The target is a hemerythrin-like domain-containing protein from unclassified Thermoplasmatales, possibly one domain of it: MEEPISAEHSELMTLLYTAEQESHDNSGVIKEVASVFSGHADREEETLVPVLGFMKEWFSGSKQVDVSFLKAKANEFRLEVGTMINEHAQILKLFDEMSTGGEKDACLLSNLRKFMKRHSVIEEYYFYPMATYACKIIDGL

The starting design is an 86-residue minibinder: QSEEEDEKDFKAFLKKLKEAIKAAVEILDDDDDGGDDDDDKKELRKIMEDFKEFFKEYDSDAGDFFDKVVDEFDDDDDDDDEDEAD

Computed backbone of the complex, before any changes:
């Protein structure tokens, strides 16, 4: 149920690793992006993903939930969501600092930036609001 | 705590979610040219359809909400396909 978020995390990490190996001009900045994104993905796997998993189970009619665990995860998500938004902005700013010395690097980095932007926008405008609403339901348990 | 209050709260959330999704589509459209815009919209549509059936089981208005939001994203494609099929 949380598969789309985790799948994007795995794919983006793979693409960042590949880009670091292939870039001659930007490997250091790409490594920094990968470091920030790895921490960001870990944060989401530990907070956002459990909260969204509850929401899907709750609305599908299954109400066998570990309330203590979910309340802890809801609190953690609320504490971390601002950081996760800042990580999105930091990553995109790092892409803006990259130079494109060749056509291969330019195409690869442009596609990777677009994927990262889409990931960030979908999370900030769809997944985070849904998780925020799920946290409200969890508070009432 | 009342069922009526919870229902009003959920529908208010859905209305705010619709506004947020529209803003997201505008951001993705502005950030790009041509074909990549179509890919971004298709990905968002797929994500929304993953959740549509769960919300529809809870509240049929929620299912209608997601159908309407998807139709707005595909304003030229899906509606035109239906019209062109006459």
């Amino acid at each position: 149920m949380e598969e789309p978020i985790s799948a994007e995390h795995s794919e983006l990490m793979t693409l960042l690793y590949t880009a670091e190996q292939e870039s001659h001009d930007n490997s250091g900045v790409i490594k920094e992006v990968a470091s920030v994104f790895s921490g960001h993905a870990d944060r989401e796997e530990e907070t956002l993903v459990p909260v969204l998993g509850f929401m899907k189970e709750w609305f599908s009619g299954s109400k066998q939930v570990d309330v203590s665990f979910l309340k802890a995860k809801a609190n953690e998500f609320r504490l971390e969501v601002g950081t996760m938004i800042n990580e999105h902005a930091q990553i995109l700013k790092l892409f803006d600092e990259m130079s494109t010395g060749g056509e291969k690097d330019a195409c690869l980095l442009s596609n990777l930036r677009k994927f990262m932007k889409r990931h960030s926008v979908i999370e900030e405008y769809y997944f985070y609001p849904m998780a925020t609403y799920a946290c409200k339901i969890i508070d009432g348990l | 705590q009342s069922e009526e209050e919870d229902e009003k709260d959920f529908k208010a959330f859905l209305k705010k979610l619709k506004e947020a999704i529209k803003a997201a589509v505008e951001i993705l459209d502005d950030d790009d040219d041509g074909g990549d815009d179509d890919d971004d919209k298709k990905e968002l549509r797929k994500i929304m359809e993953d959740f549509k059936e769960f919300f529809k089981e809870y509240d049929s208005d929620a299912g209608d909400f997601f159908d309407k939001v998807v139709d707005e994203f595909d304003d030229d494609d899906d509606d035109d396909d239906e019209d062109e099929a006459d």

The site is mostly helical. Target residues 113 to 136 supply much of it, with charged side chains such as Arg113, Arg118 and Lys136 and aromatic or nonpolar ones such as Tyr125, Tyr126, Met130 and Tyr133. The target's Met1, Glu8, Met55 and Phe59 also belong to it. All structures and binding effects described here are predicted by computation, and none is measured in a laboratory.

The starting design, the first running best, cannot be placed on the target with confidence, so its residues have no assignable contacts. Mutations always refer to the binder.

Trial 1 makes p.Phe13Thr in helix 1, replacing an aromatic ring with a small polar side chain. The variant scores below the start. Its placement is also uncertain, so no contact explains the drop.

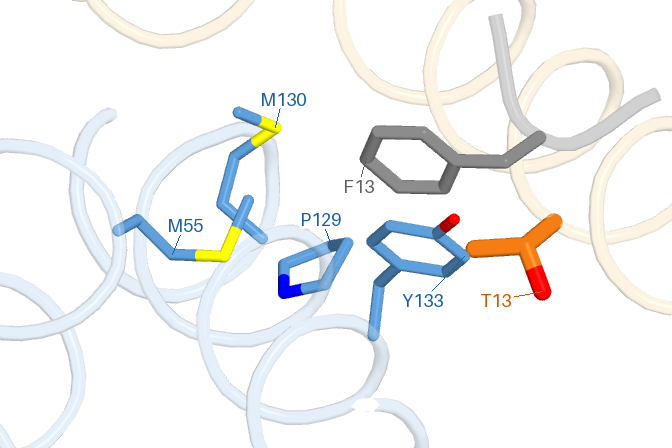
The p.Phe13Thr mutation near target Met55, Pro129, Met130 and Tyr133, with the old side chain gray, the new one orange and target residues blue. Only one of the repeated predictions is pictured each time, with dashes for its possible hydrogen bonds; the description keeps to bonds found in a majority of the models.

Trial 2 combines p.Phe13Thr and p.Leu17Ile in helix 1 with a charge reversal in helix 2, p.Glu43Lys. The calculation disfavors the set. No reliable pose emerges, and the effects of the three mutations cannot be separated.

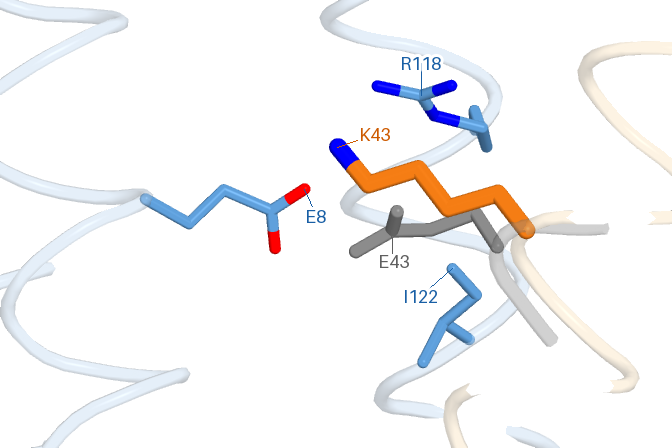
The p.Glu43Lys mutation with target Glu8, Arg118 and Ile122.

Trial 3 introduces p.Phe66Leu, a smaller hydrophobic residue in helix 3. It ranks worse than the start, and with the binding mode unresolved, the cause is unknown.

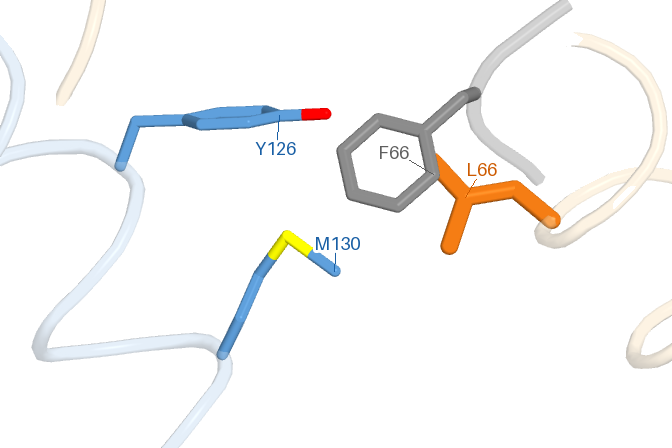
The p.Phe66Leu mutation with target Tyr126 and Met130, the old binder overlaid on the new pose.

Trial 4 uses p.Phe13Ile, keeping this helix 1 position nonpolar but removing the ring. The result is inferior to the start by the score. There is again no trustworthy interface to interpret.

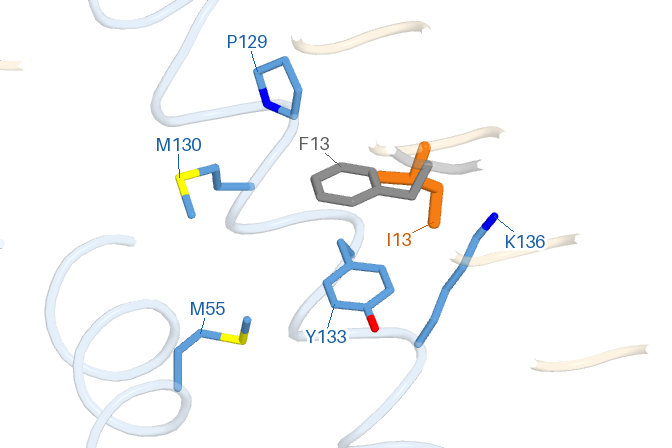
The p.Phe13Ile mutation with target Met55, Pro129, Met130, Tyr133 and Lys136.

In trial 5, p.Ala24Val adds a branched nonpolar side chain to helix 1. The design scores below the start and remains without a dependable pose, so the reason is unclear.

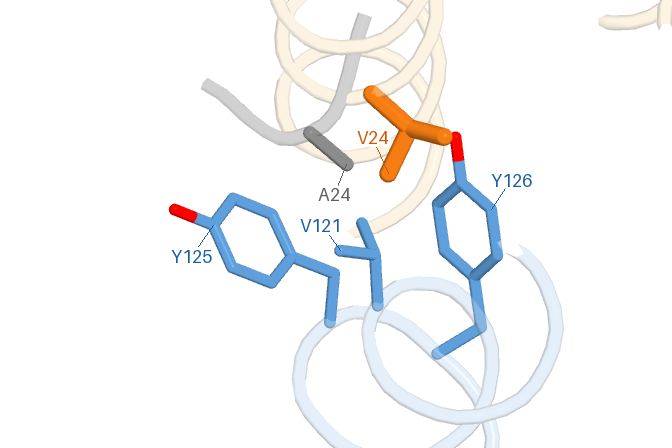
The p.Ala24Val mutation with target Val121, Tyr125 and Tyr126.

Trial 6 joins p.Gln1Met at the N-terminus with p.Asp6Gln and p.Ala24Ser in helix 1. It ranks far better than the start and becomes the running best, carrying all three forward. Contacts can now be read. Binder Ser24 lies against target Tyr125 and Tyr126 and hydrogen-bonds to Tyr126. Binder Gln6 only grazes target Tyr133, and the new methionine makes no lasting contact. A small hydroxyl side chain plausibly suits these tyrosines, offering a bond that alanine and valine cannot, but no variant isolates its contribution.

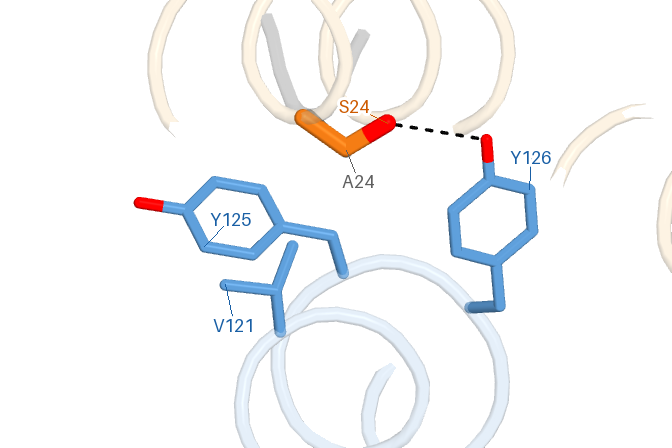
The p.Ala24Ser mutation with target Val121, Tyr125 and Tyr126.

Trial 7 applies p.Ala23Phe to a helix 1 alanine that rests on target Tyr125. The modelled interaction gets much weaker. The binder no longer has a confident placement, perhaps because a large, rigid ring does not fit beside the tyrosine.

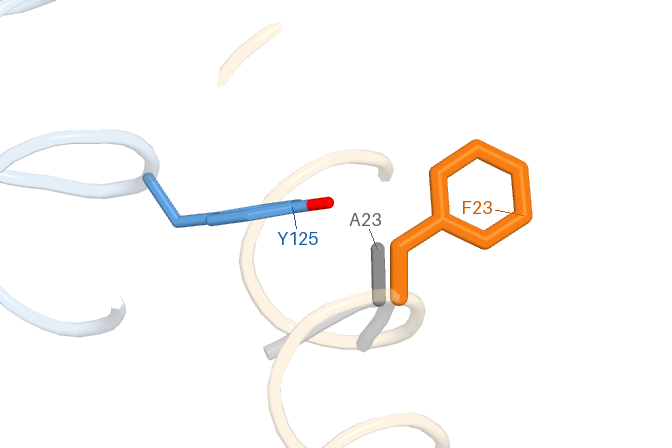
The p.Ala23Phe mutation with target Tyr125.

Trial 8 makes p.Ala20Phe one turn earlier, where the alanine also touches target Tyr125. This design scores far below the running best. Its pose becomes uncertain too, suggesting that phenylalanine is too bulky where the helix approaches the target.

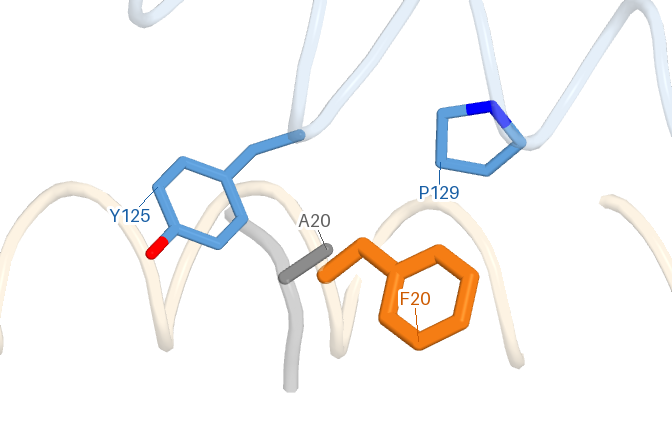
The p.Ala20Phe mutation with target Tyr125 and Pro129.

Trial 9 brings p.Phe54Ile to helix 2, where the phenylalanine contacts target Met1, Met55, Lys56 and Phe59. The calculation favors it, and it is kept in the running best. Isoleucine retains only the contacts with target Met1 and Phe59. A more compact hydrophobic residue may let the helix settle more comfortably, although the contacts alone do not explain the gain.

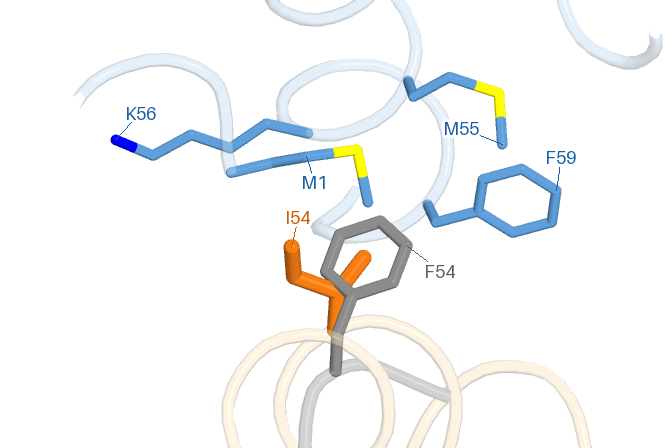
The p.Phe54Ile mutation with target Met1, Met55, Lys56 and Phe59.

In trial 10, p.Ile27Phe enlarges a helix 1 residue that leans on target Tyr125. The variant is far inferior by the score. Phenylalanine still touches Tyr125, so no lost contact accounts for this. The ring may simply fit that surface less well than isoleucine does.

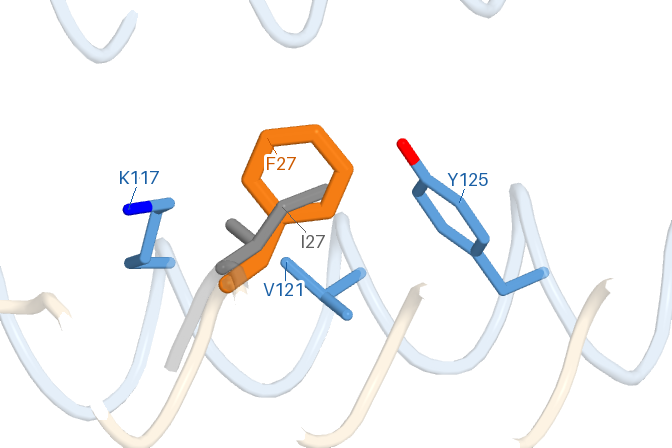
The p.Ile27Phe mutation with target Lys117, Val121 and Tyr125.

Trial 11 tests p.Ala20Asn, putting an amide in place of the methyl group that meets target Tyr125. The modelled interaction gets stronger, and this becomes the running best. Asparagine keeps the packing and adds a hydrogen bond to the backbone of Tyr125. Elsewhere, binder Phe13 gains contact with target Pro129, binder Leu17 with target Tyr126, and binder Phe55 with target Tyr133, while binder Asp9 loses its salt bridge to target Lys136. Unlike phenylalanine, asparagine is probably small enough to fit, and its bond may help seat the helix.

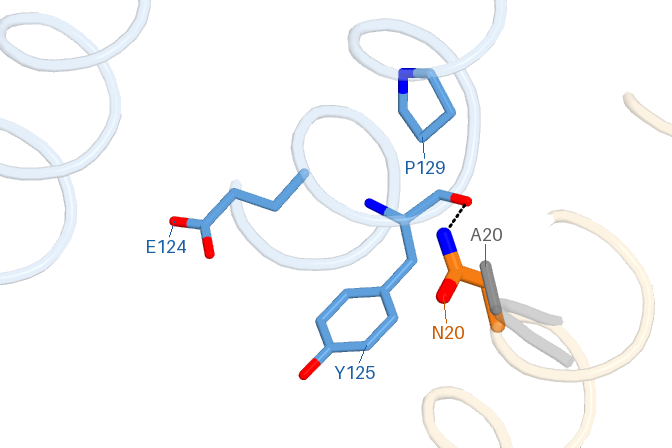
The p.Ala20Asn mutation with target Glu124, Tyr125 and Pro129.

Trial 12 makes p.Asp59Leu at a loop residue with no consistent target contact. It ranks worse than the running best. Leucine finds no partner either, so the interface offers no explanation, though aspartate may better suit an exposed loop.

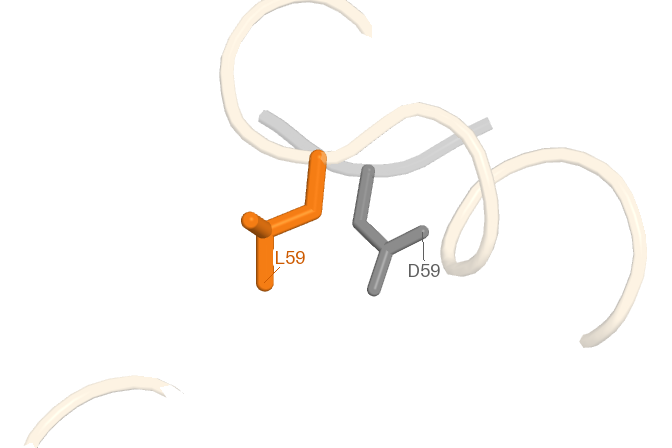
The p.Asp59Leu mutation, with no target residue near enough to draw.

Trial 13, p.Glu43Ala, removes a helix 2 negative charge that sits close to another, target Glu8. The design scores about level with the running best, which is retained. Alanine only brushes target Arg118 and Ile122. Any relief of repulsion may be small, or offset by losing attraction to the nearby arginine.

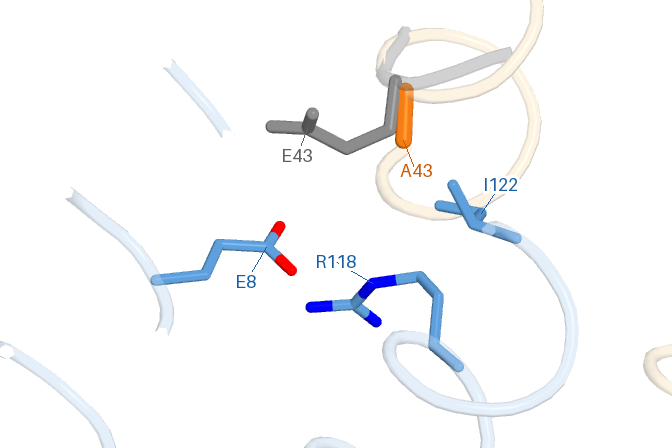
The p.Glu43Ala mutation with target Glu8, Arg118 and Ile122.

Trial 14 groups p.Phe10Leu, p.Ala23Ile and p.Asp30Arg in helix 1. Beforehand, binder Phe10 touches target Tyr133, Ala23 touches target Tyr125, and Asp30 has no regular partner. The ranking is essentially unchanged, and none of the three is carried forward. Leucine and isoleucine keep the respective tyrosine contacts, and the arginine stays unengaged. Binder Glu43 gains a salt bridge to target Arg118, while binder Asp31 loses one to target Arg113. Position 23 thus appears to accept some added bulk, although opposing effects could be cancelling.

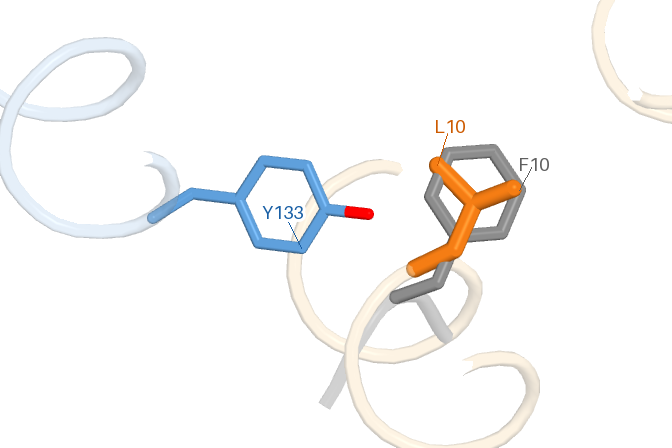
The p.Phe10Leu mutation with target Tyr133.

Trial 15 repeats p.Phe13Thr on the current running best, where this helix 1 ring spans target Pro129, Met130 and Tyr133. The calculation strongly disfavors it. Threonine reaches only Tyr133. Binder Leu17 picks up target Met130, but binder Phe55 loses target Tyr133. The ring likely covers a hydrophobic patch that smaller side chains cannot, consistent with the earlier threonine and isoleucine results.

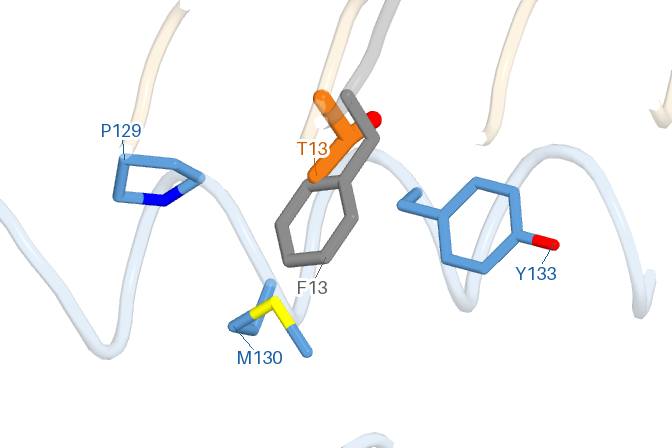
The p.Phe13Thr mutation with target Pro129, Met130 and Tyr133.

Trial 16 combines p.Phe13Met in helix 1 with p.Asp40Trp and p.Phe55Tyr in helix 2. In the running best, binder Phe13 covers target Pro129, Met130 and Tyr133, and binder Asp40 forms a salt bridge with target Arg118. Binder Phe55 contacts target Met55, Phe59, Met130 and Tyr133. The combination scores below the running best. The methionine loses Pro129, the tryptophan rests on Arg118 without pairing charges, and the tyrosine loses Tyr133. Binder Glu43 gains a salt bridge to target Arg118, and binder Phe51 loses target Phe127. Reduced hydrophobic packing is a plausible cause, but no single mutation can be blamed.

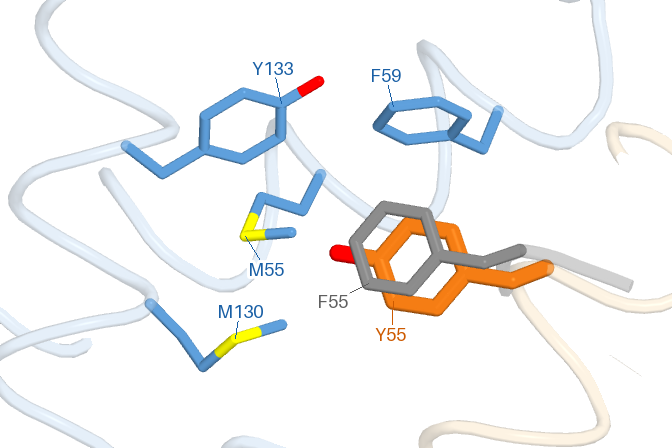
The p.Phe55Tyr mutation with target Met55, Phe59, Met130 and Tyr133.

The best design overall comes from trial 11 and carries p.Gln1Met, p.Asp6Gln, p.Ala20Asn, p.Ala24Ser and p.Phe54Ile. It ranks far better than the start and has a confidently predicted interface.

Its sequence is: MSEEEQEKDFKAFLKKLKENIKASVEILDDDDDGGDDDDDKKELRKIMEDFKEIFKEYDSDAGDFFDKVVDEFDDDDDDDDEDEAD

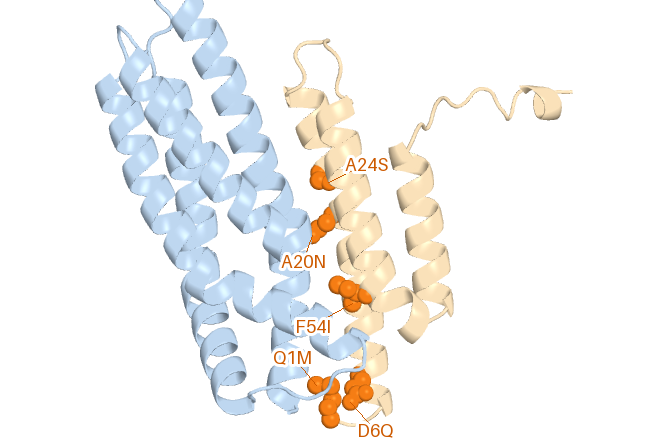
The final complex, with the target pale blue, the binder pale orange and side chains that differ from the start as orange spheres.

The predictions favor two binder helices laid over the target's aromatic and nonpolar surface. On helix 1, they favor Phe13 across target Pro129, Met130 and Tyr133, and modestly sized hydrogen-bonding residues at the target's tyrosine pair: Asn20 for the Tyr125 backbone and, with less direct evidence, Ser24 for Tyr126. Binder Ala23 and Ile27 supply aliphatic contact with target Tyr125, while binder Leu17, Ile21, Leu44, Ile47, Met48 and Phe51 surround target Tyr126, though most of that group is untested.

On helix 2, the calculation prefers isoleucine to phenylalanine at position 54, beside target Met1 and Phe59, and binder Phe55 links target Phe59 with Met130 and Tyr133. At the edge, binder Asp31 and Asp40 pair with target Arg113 and Arg118, with neither bridge tested alone, and removing the charge at binder position 43 makes little predicted difference. The predictions argue against phenylalanine at binder positions 20, 23 and 27, leucine at loop position 59, and a smaller side chain in place of Phe13.